Student: The target is the toxin RelE3 from Caulobacter, with this sequence: MKSVELGPRARRDLTKLRRWLLNRAPSAADRAIDLILSRAEQLAQHSDLGRRKSQNMRELYVSFGAHGYVLQYRVYPDAVVIARIRHSLERR

The starting binder is a nanobody, with this sequence: QLQLVESGGGLVQAGGSMRLSCAASGSFQGRPYGWHRQAPGKQRELVAAIGYARTKYDDSVKGRFTISRDNTKNTVYLQMNSLKVEDTAVYYCARSGVASFTADYWGQGTQVTVSS

Modelled complex:
């Protein structure tokens, strides 16, 4: 089992995303954040869930109603580091 | 590598205030931290936890306790106001999972005693 942590950009991404959600869909903001973090935590035991995007980068898609989010992460021997958290409607 | 050292506990009158500190050495960033407490004869229970976008409080402490963190000092704080005798416990700092707030690393604990 690997530890999961948020990298510096992912922490900023999450803050911005939460702020955006509070402006657009305030009743859903906490639920979306909880889902994103729960999916990130799954990578502790299942770090290969996301598809490979480049040498060290994987992406996991997270759906929430009509919305989607992308977790970009790197896998190390003892850790998974979430590099970015993006809204999937801004896809790729 | 990770060490968690609590401080700030002691004896306080009911209605008083106290601030607990938890200094982390080693890897601190990127993980949530929390405070748990264990009263005599009871199971250890979550009091408060802080991630980067989320905070959680036990219902019994909402409005009275505030958790905060200072990443430049690698320190987590618990400000406890309006203390009650039932807040008497050993308080533990803990590192937690990013979603579950389930502790996976514990400090040694600090005693808080609230006298009436």
């Amino acid at each position: 089992m690997k530890s999961v942590e948020l990298g510096p950009r992912a922490r900023r991404d999450l803050t911005k995303l939460r702020r955006w959600l509070l402006n657009r869909a305030p009743s859903a903001a906490d639920r979306a954040i909880d889902l994103i973090l729960s999916r990130a935590e799954q990578l502790a035991q299942h770090s290969d869930l996301g598809r490979r995007k480049s040498q060290n980068m994987r992406e996991l898609y997270v759906s929430f109603g009509a919305h989607g989010y992308v977790l970009q992460y790197r896998v190390y021997p003892d850790a998974v580091v979430i590099a970015r958290i993006r809204h999937s409607l801004e896809r790729r | 590598q990770l060490q968690l050292v609590e401080s700030g506990g002691g004896l306080v009158q009911a209605g008083g205030s106290m601030r607990l500190s938890c200094a982390a050495s080693g890897s601190f960033q990127g993980r949530p931290y929390g405070w748990h407490r264990q009263a005599p004869g009871k199971q250890r229970e979550l009091v408060a936890a802080i991630g980067y976008a989320r905070t959680k409080y036990d219902d019994s402490v909402k409005g009275r306790f505030t958790i905060s963190r200072d990443n430049t000092k690698n320190t987590v704080y618990l400000q406890m106001n309006s203390l009650k005798v039932e807040d008497t416990a050993v308080y533990y700092c803990a590192r937690s999972g990013v979603a579950s707030f389930t502790a996976d690393y514990w400090g040694q604990g600090t005693q808080v005693t609230v006298s009436s």

Where does it sit?

Tutor: Against a strand near the target's N-terminus and the neighbouring helices. The binder's CDR1 loop meets the strand, CDR2 lies on the helices, and CDR3 touches both. All structures and outcomes here are computed predictions, not measurements. Numbering is sequential along each chain, not by an antibody scheme.

Student: Is complex formation favoured or disfavoured by leucine in place of the binder's Arg31?

Tutor: Strongly disfavoured, in the prediction. Arg31 in CDR1 rests against the target's Glu5, and with leucine no reliable complex emerges. A short, branched hydrocarbon may suit that acidic spot poorly. The start remains the incumbent, our best so far.

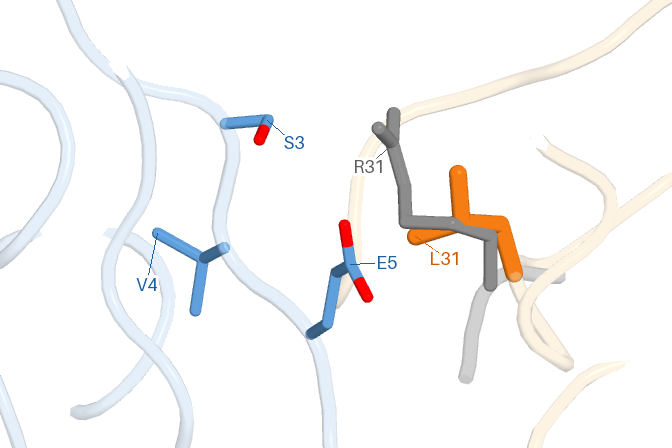
Leucine in place of Arg31, with the old side chain gray, the new one orange and target residues Ser3, Val4 and Glu5 blue. These views use one predicted model apiece and draw its polar contacts as dashes; the discussion ignores those that don't recur across predictions.

Student: With isoleucine in place of Tyr52 and alanine in place of Arg54, does it bind less or more avidly?

Tutor: Less avidly, as modelled. In CDR2, Tyr52 leans on the target's Arg11, while Arg54 lies along target Ile33, Asp34 and Leu37, forming a salt bridge with the aspartate. The new pose is uncertain, and neither change can be blamed alone.

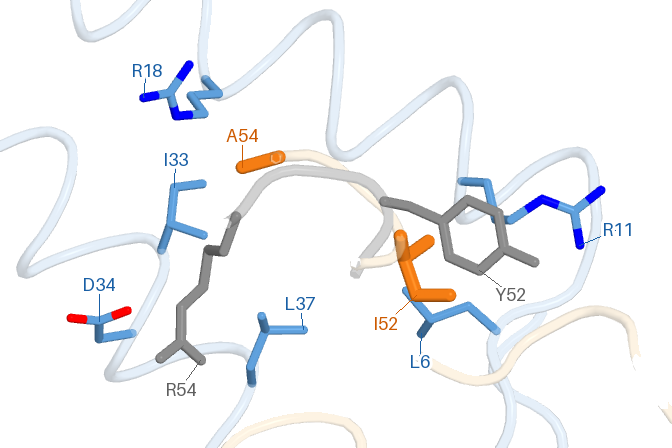
Isoleucine in place of Tyr52 and alanine in place of Arg54, near target Arg11 and Asp34.

Student: Which binds more tightly, the incumbent or a design with arginine in place of Gly30?

Tutor: Neither; the predictions look equivalent. Gly30 in CDR1 makes a backbone-to-backbone hydrogen bond with target Leu6. Arginine instead touches target Glu5 but approaches the like charge of target Arg11, so gains and costs may cancel. Ties leave the incumbent in place.

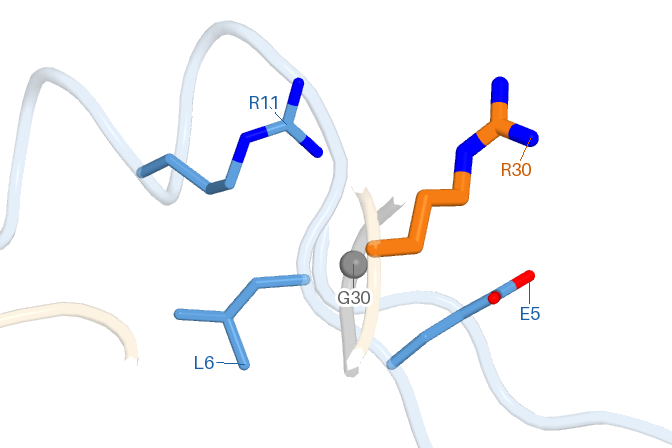
Arginine in place of Gly30, near target Glu5, Leu6 and Arg11.

Student: How does aspartate in place of Tyr52, with threonine in place of Ser100, stack up?

Tutor: Roughly level in predicted binding. Aspartate forms a salt bridge with target Arg11, but threonine in CDR3 loses serine's hydrogen bonds to target Glu41. Elsewhere, the binder's Ala53 backbone bonds to target Arg18, and the binder's Arg69 nears the similarly charged Arg11. These effects may offset one another.

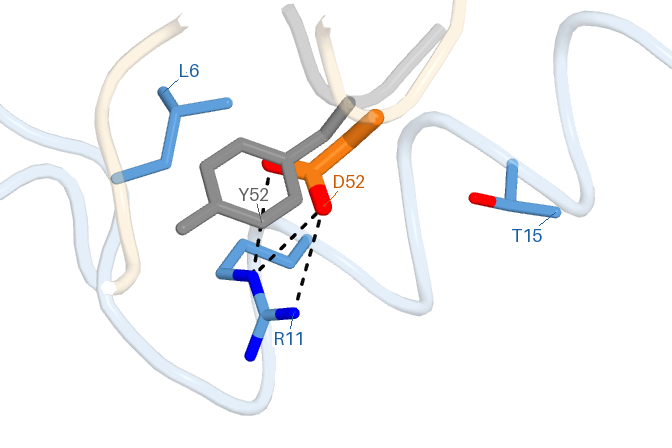
Aspartate in place of Tyr52, near target Leu6, Arg11 and Thr15.

Student: Would you expect lysine in place of Arg54 to loosen the hold?

Tutor: No, the predicted hold is about the same. Lysine gives up arginine's packing along the helix but keeps the salt bridge to target Asp34, suggesting that charge matters most here.

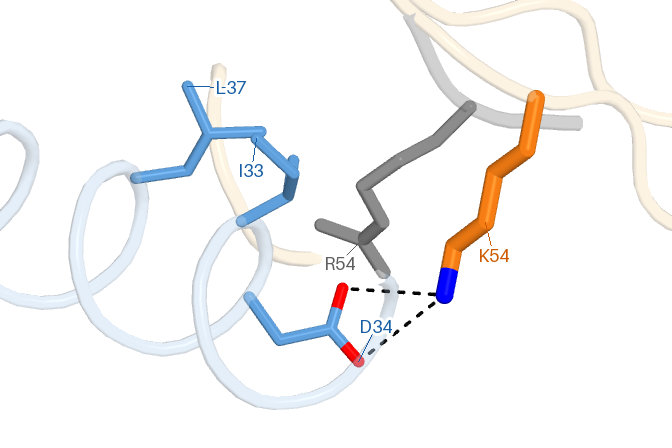
Lysine in place of Arg54, near target Ile33, Asp34 and Leu37.

Student: Does threonine in place of Arg54 favour or disfavour the complex?

Tutor: It is predicted to disfavour it. There is no dependable pose to inspect, but a short, neutral side chain cannot supply the salt bridge to target Asp34.

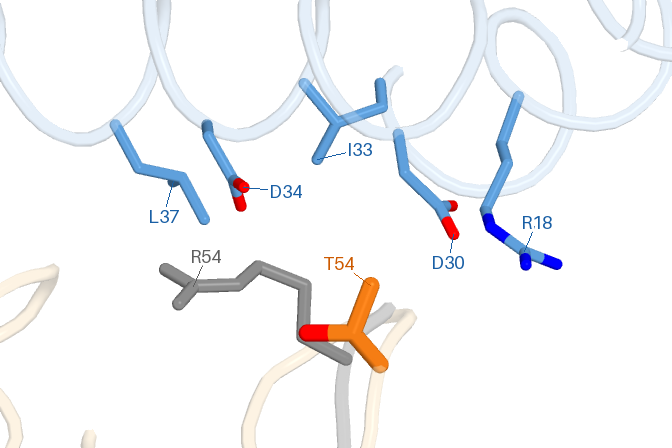
Threonine in place of Arg54, near target Ile33, Asp34 and Leu37.

Student: Is binding less or more avid with tyrosine in place of Arg54?

Tutor: Far less avid, by prediction, and the binder's placement is unresolved. Bulk apparently cannot substitute for a positive charge beside target Asp34, and the rigid ring may also crowd the helix.

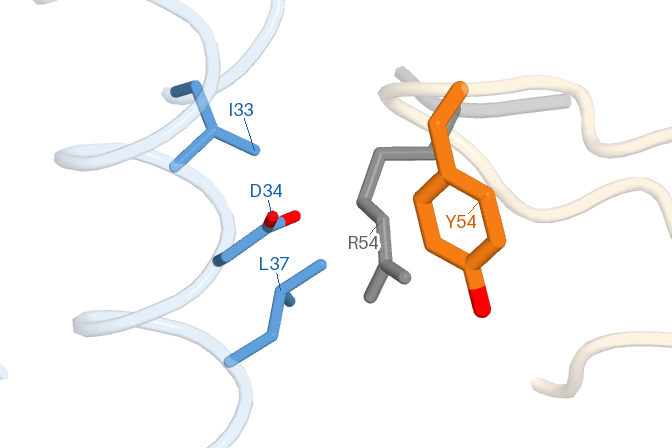
Tyrosine in place of Arg54, laid onto the incumbent's pose near target Ile33, Asp34 and Leu37.

Student: Compare the incumbent with tyrosine in place of Arg31 plus glycine in place of Ala99. Which binds more tightly?

Tutor: The incumbent, by a wide computed margin. Its Arg31 touches target Glu5, and its Ala99 in CDR3 nestles against target Leu37, Ser38 and Glu41. Glycine removes a methyl group and makes a loop more flexible, which could hurt, but with paired changes and no trustworthy structure the cause stays open.

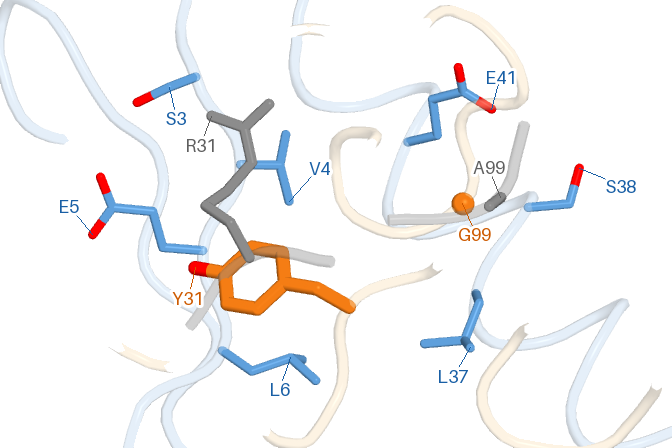
Tyrosine in place of Arg31 and glycine in place of Ala99, near target Glu5, Leu37, Ser38 and Glu41.

Student: Where does asparagine in place of Ser100 stand against the incumbent?

Tutor: About level, as modelled. Serine hydrogen-bonds to target Glu41 through both backbone and side chain, whereas asparagine only grazes it. The contacts don't explain why that costs so little.

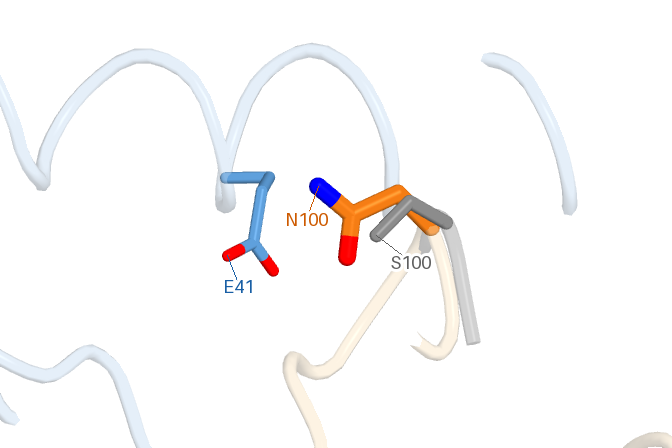
Asparagine in place of Ser100, near target Glu41.

Student: Would arginine in place of Tyr52 loosen the hold?

Tutor: Yes, the predicted hold loosens greatly, leaving no convincing pose. Tyrosine lies against target Arg11, so an arginine there probably meets charge repulsion.

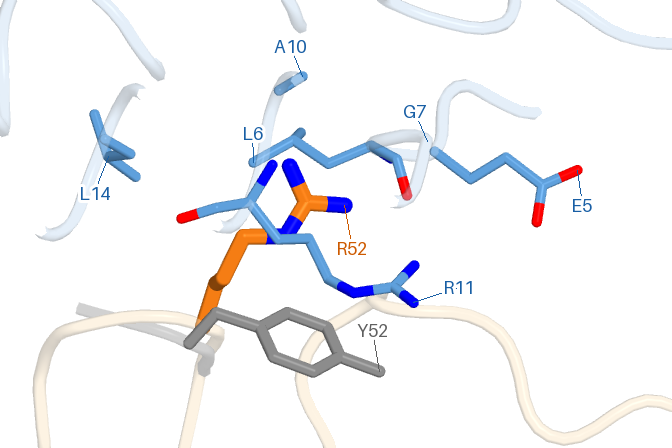
Arginine in place of Tyr52, laid onto the incumbent's pose near target Leu6, Arg11 and Leu14.

Student: Is the complex favoured or disfavoured by aspartate in place of Tyr52 with phenylalanine in place of Ala99?

Tutor: Heavily disfavoured, in the prediction, and the binder cannot be placed reliably. The aspartate is tolerated in the earlier pairing, so suspicion falls on phenylalanine, which may not fit alanine's space against target Leu37, Ser38 and Glu41. This design doesn't isolate it, though.

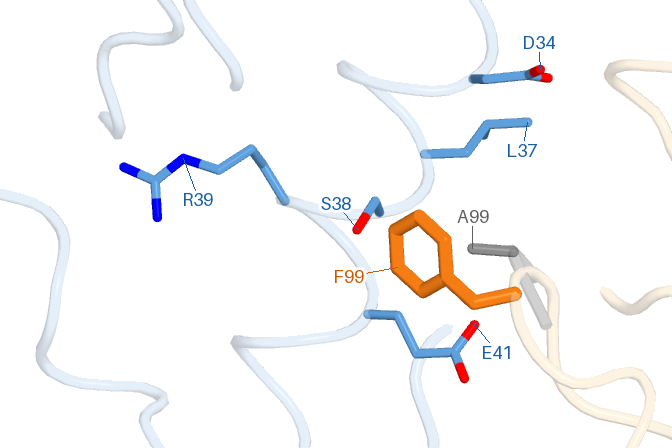
Phenylalanine in place of Ala99, laid onto the incumbent's pose near target Leu37, Ser38 and Glu41.

Student: Does a design with phenylalanine in place of Tyr52 bind less or more avidly?

Tutor: Far more avidly, as predicted. The ring keeps its contact with target Arg11 and now also reaches target Leu6 and Leu14. Shedding the hydroxyl plausibly lets it settle among the leucines without burying a polar group. This design becomes the incumbent.

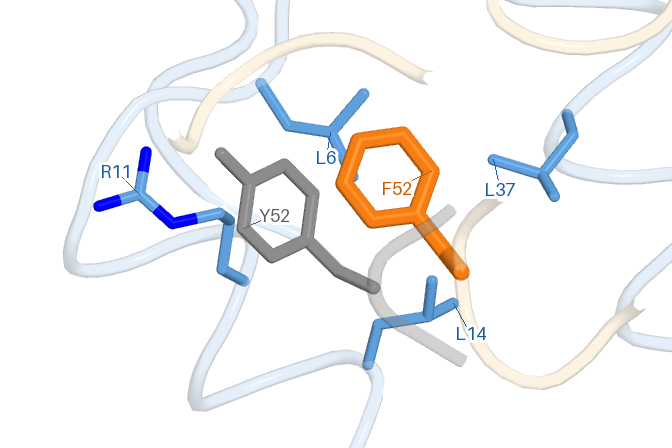
Phenylalanine in place of Tyr52, near target Leu6, Arg11, Leu14 and Leu37.

Student: Which binds more tightly, that incumbent or one adding phenylalanine in place of Ala53?

Tutor: The new design is predicted to. In the incumbent, this CDR2 alanine touches target Arg18; the ring spreads across target Leu14, Thr15, Arg18 and Ile33, probably burying more helical surface. The binder's Ser27 also gains a hydrogen bond to target Glu5, while its Gln29 loses a backbone one to target Arg11. Phe53 is carried forward with Phe52.

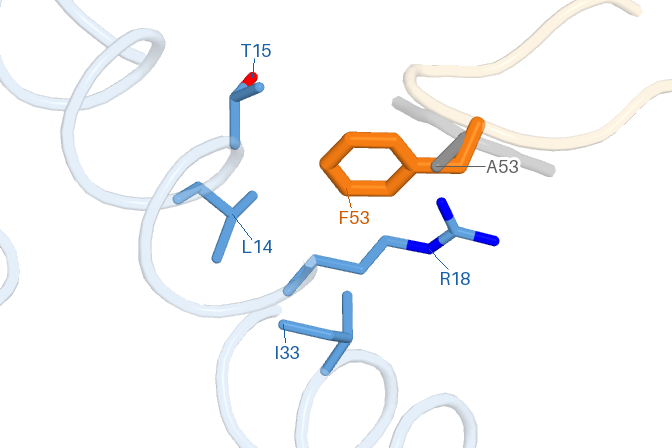
Phenylalanine in place of Ala53, near target Leu14, Thr15, Arg18 and Ile33.

Student: How does tyrosine in place of Arg31, with tyrosine in place of Phe53, stack up?

Tutor: Ahead of the incumbent in modelled binding. Tyr31 trades arginine's hydrogen bond to the target's Val4 backbone for one to target Ser3, and lies along the strand from Ser3 to Glu5. Tyr53 leaves target Leu14 and Thr15 but keeps Arg18 and Ile33, adding hydrogen bonds to the target's Asp30 backbone and Asp34. The binder's Phe52 and Val98 also pick up contact with target Leu14 and Leu37, respectively. Both changes are kept, and their contributions cannot be separated.

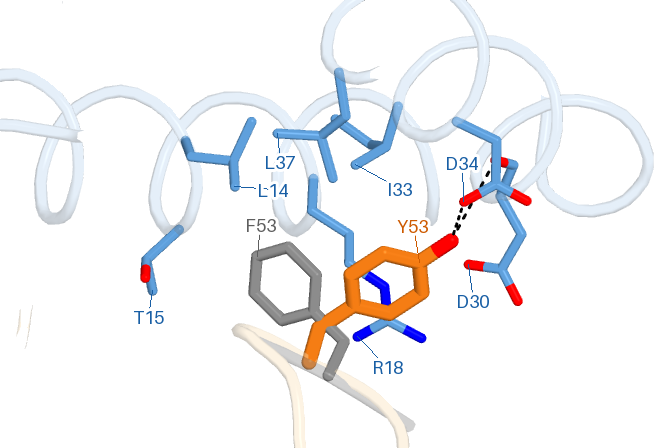
Tyrosine in place of Phe53, near target Arg18, Asp30, Ile33 and Asp34.

Student: Would you expect phenylalanine in place of Tyr31 to loosen the hold?

Tutor: No, the computed hold is essentially unchanged. The hydrogen bond to target Ser3 goes, but the ring still covers the same stretch of strand, so the hydroxyl seems dispensable. Tyr31 stays.

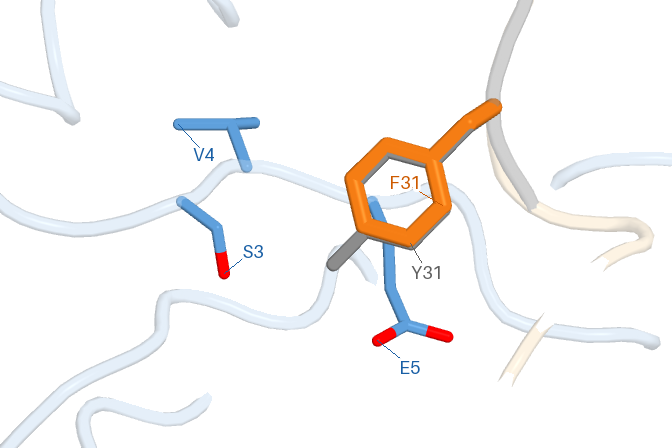
Phenylalanine in place of Tyr31, near target Ser3, Val4 and Glu5.

Student: Do tyrosine in place of Val98 and tryptophan in place of Ser100 favour or disfavour the complex?

Tutor: They are predicted to disfavour it sharply. Val98 fits against target Val4, Leu6, Leu37 and Glu41, and Ser100 bonds to that glutamate. No credible pose results with the large rings; either or both may overfill the space around CDR3.

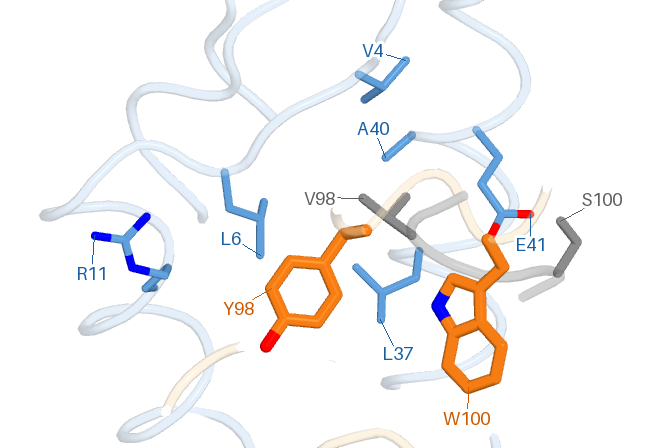
Tyrosine in place of Val98 and tryptophan in place of Ser100, near target Val4, Leu6, Leu37 and Glu41.

Student: Which design is best overall?

Tutor: The one that differs from the start by Tyr31, Phe52 and Tyr53. Its predicted binding is far better than the start's, and its interface is modelled with confidence. Its sequence is: QLQLVESGGGLVQAGGSMRLSCAASGSFQGYPYGWHRQAPGKQRELVAAIGFYRTKYDDSVKGRFTISRDNTKNTVYLQMNSLKVEDTAVYYCARSGVASFTADYWGQGTQVTVSS

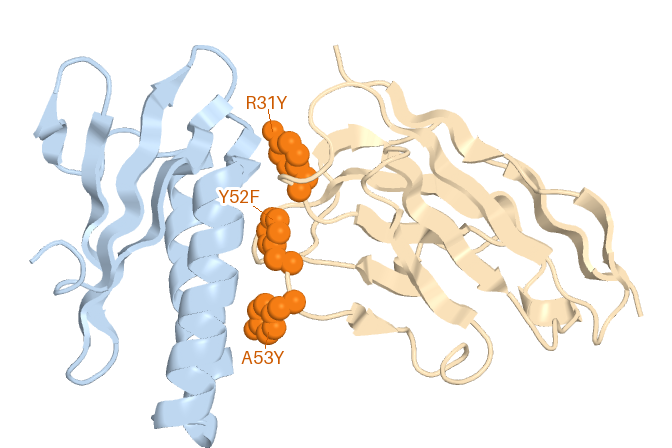
The whole final complex, with the target pale blue, the binder pale orange and the side chains that differ from the start as orange spheres.

Student: So what does this target want from a binder?

Tutor: In CDR2, the predictions favour phenylalanine at 52, against the target's leucines and Arg11; an aromatic ring at 53, across the helices; and arginine or lysine at 54, facing target Asp34. In CDR1, Gly30 pairs with the backbone of target Leu6, and tyrosine or phenylalanine at 31 covers the strand. In CDR3, they favour keeping the compact Val98 and Ala99, whose backbones bond to target Glu41, with a small polar residue at 100.

They argue against leucine at 31, a positive charge at 52 and losing the charge at 54. Large rings in CDR3 and glycine at 99 also look risky, though that evidence comes only from paired changes.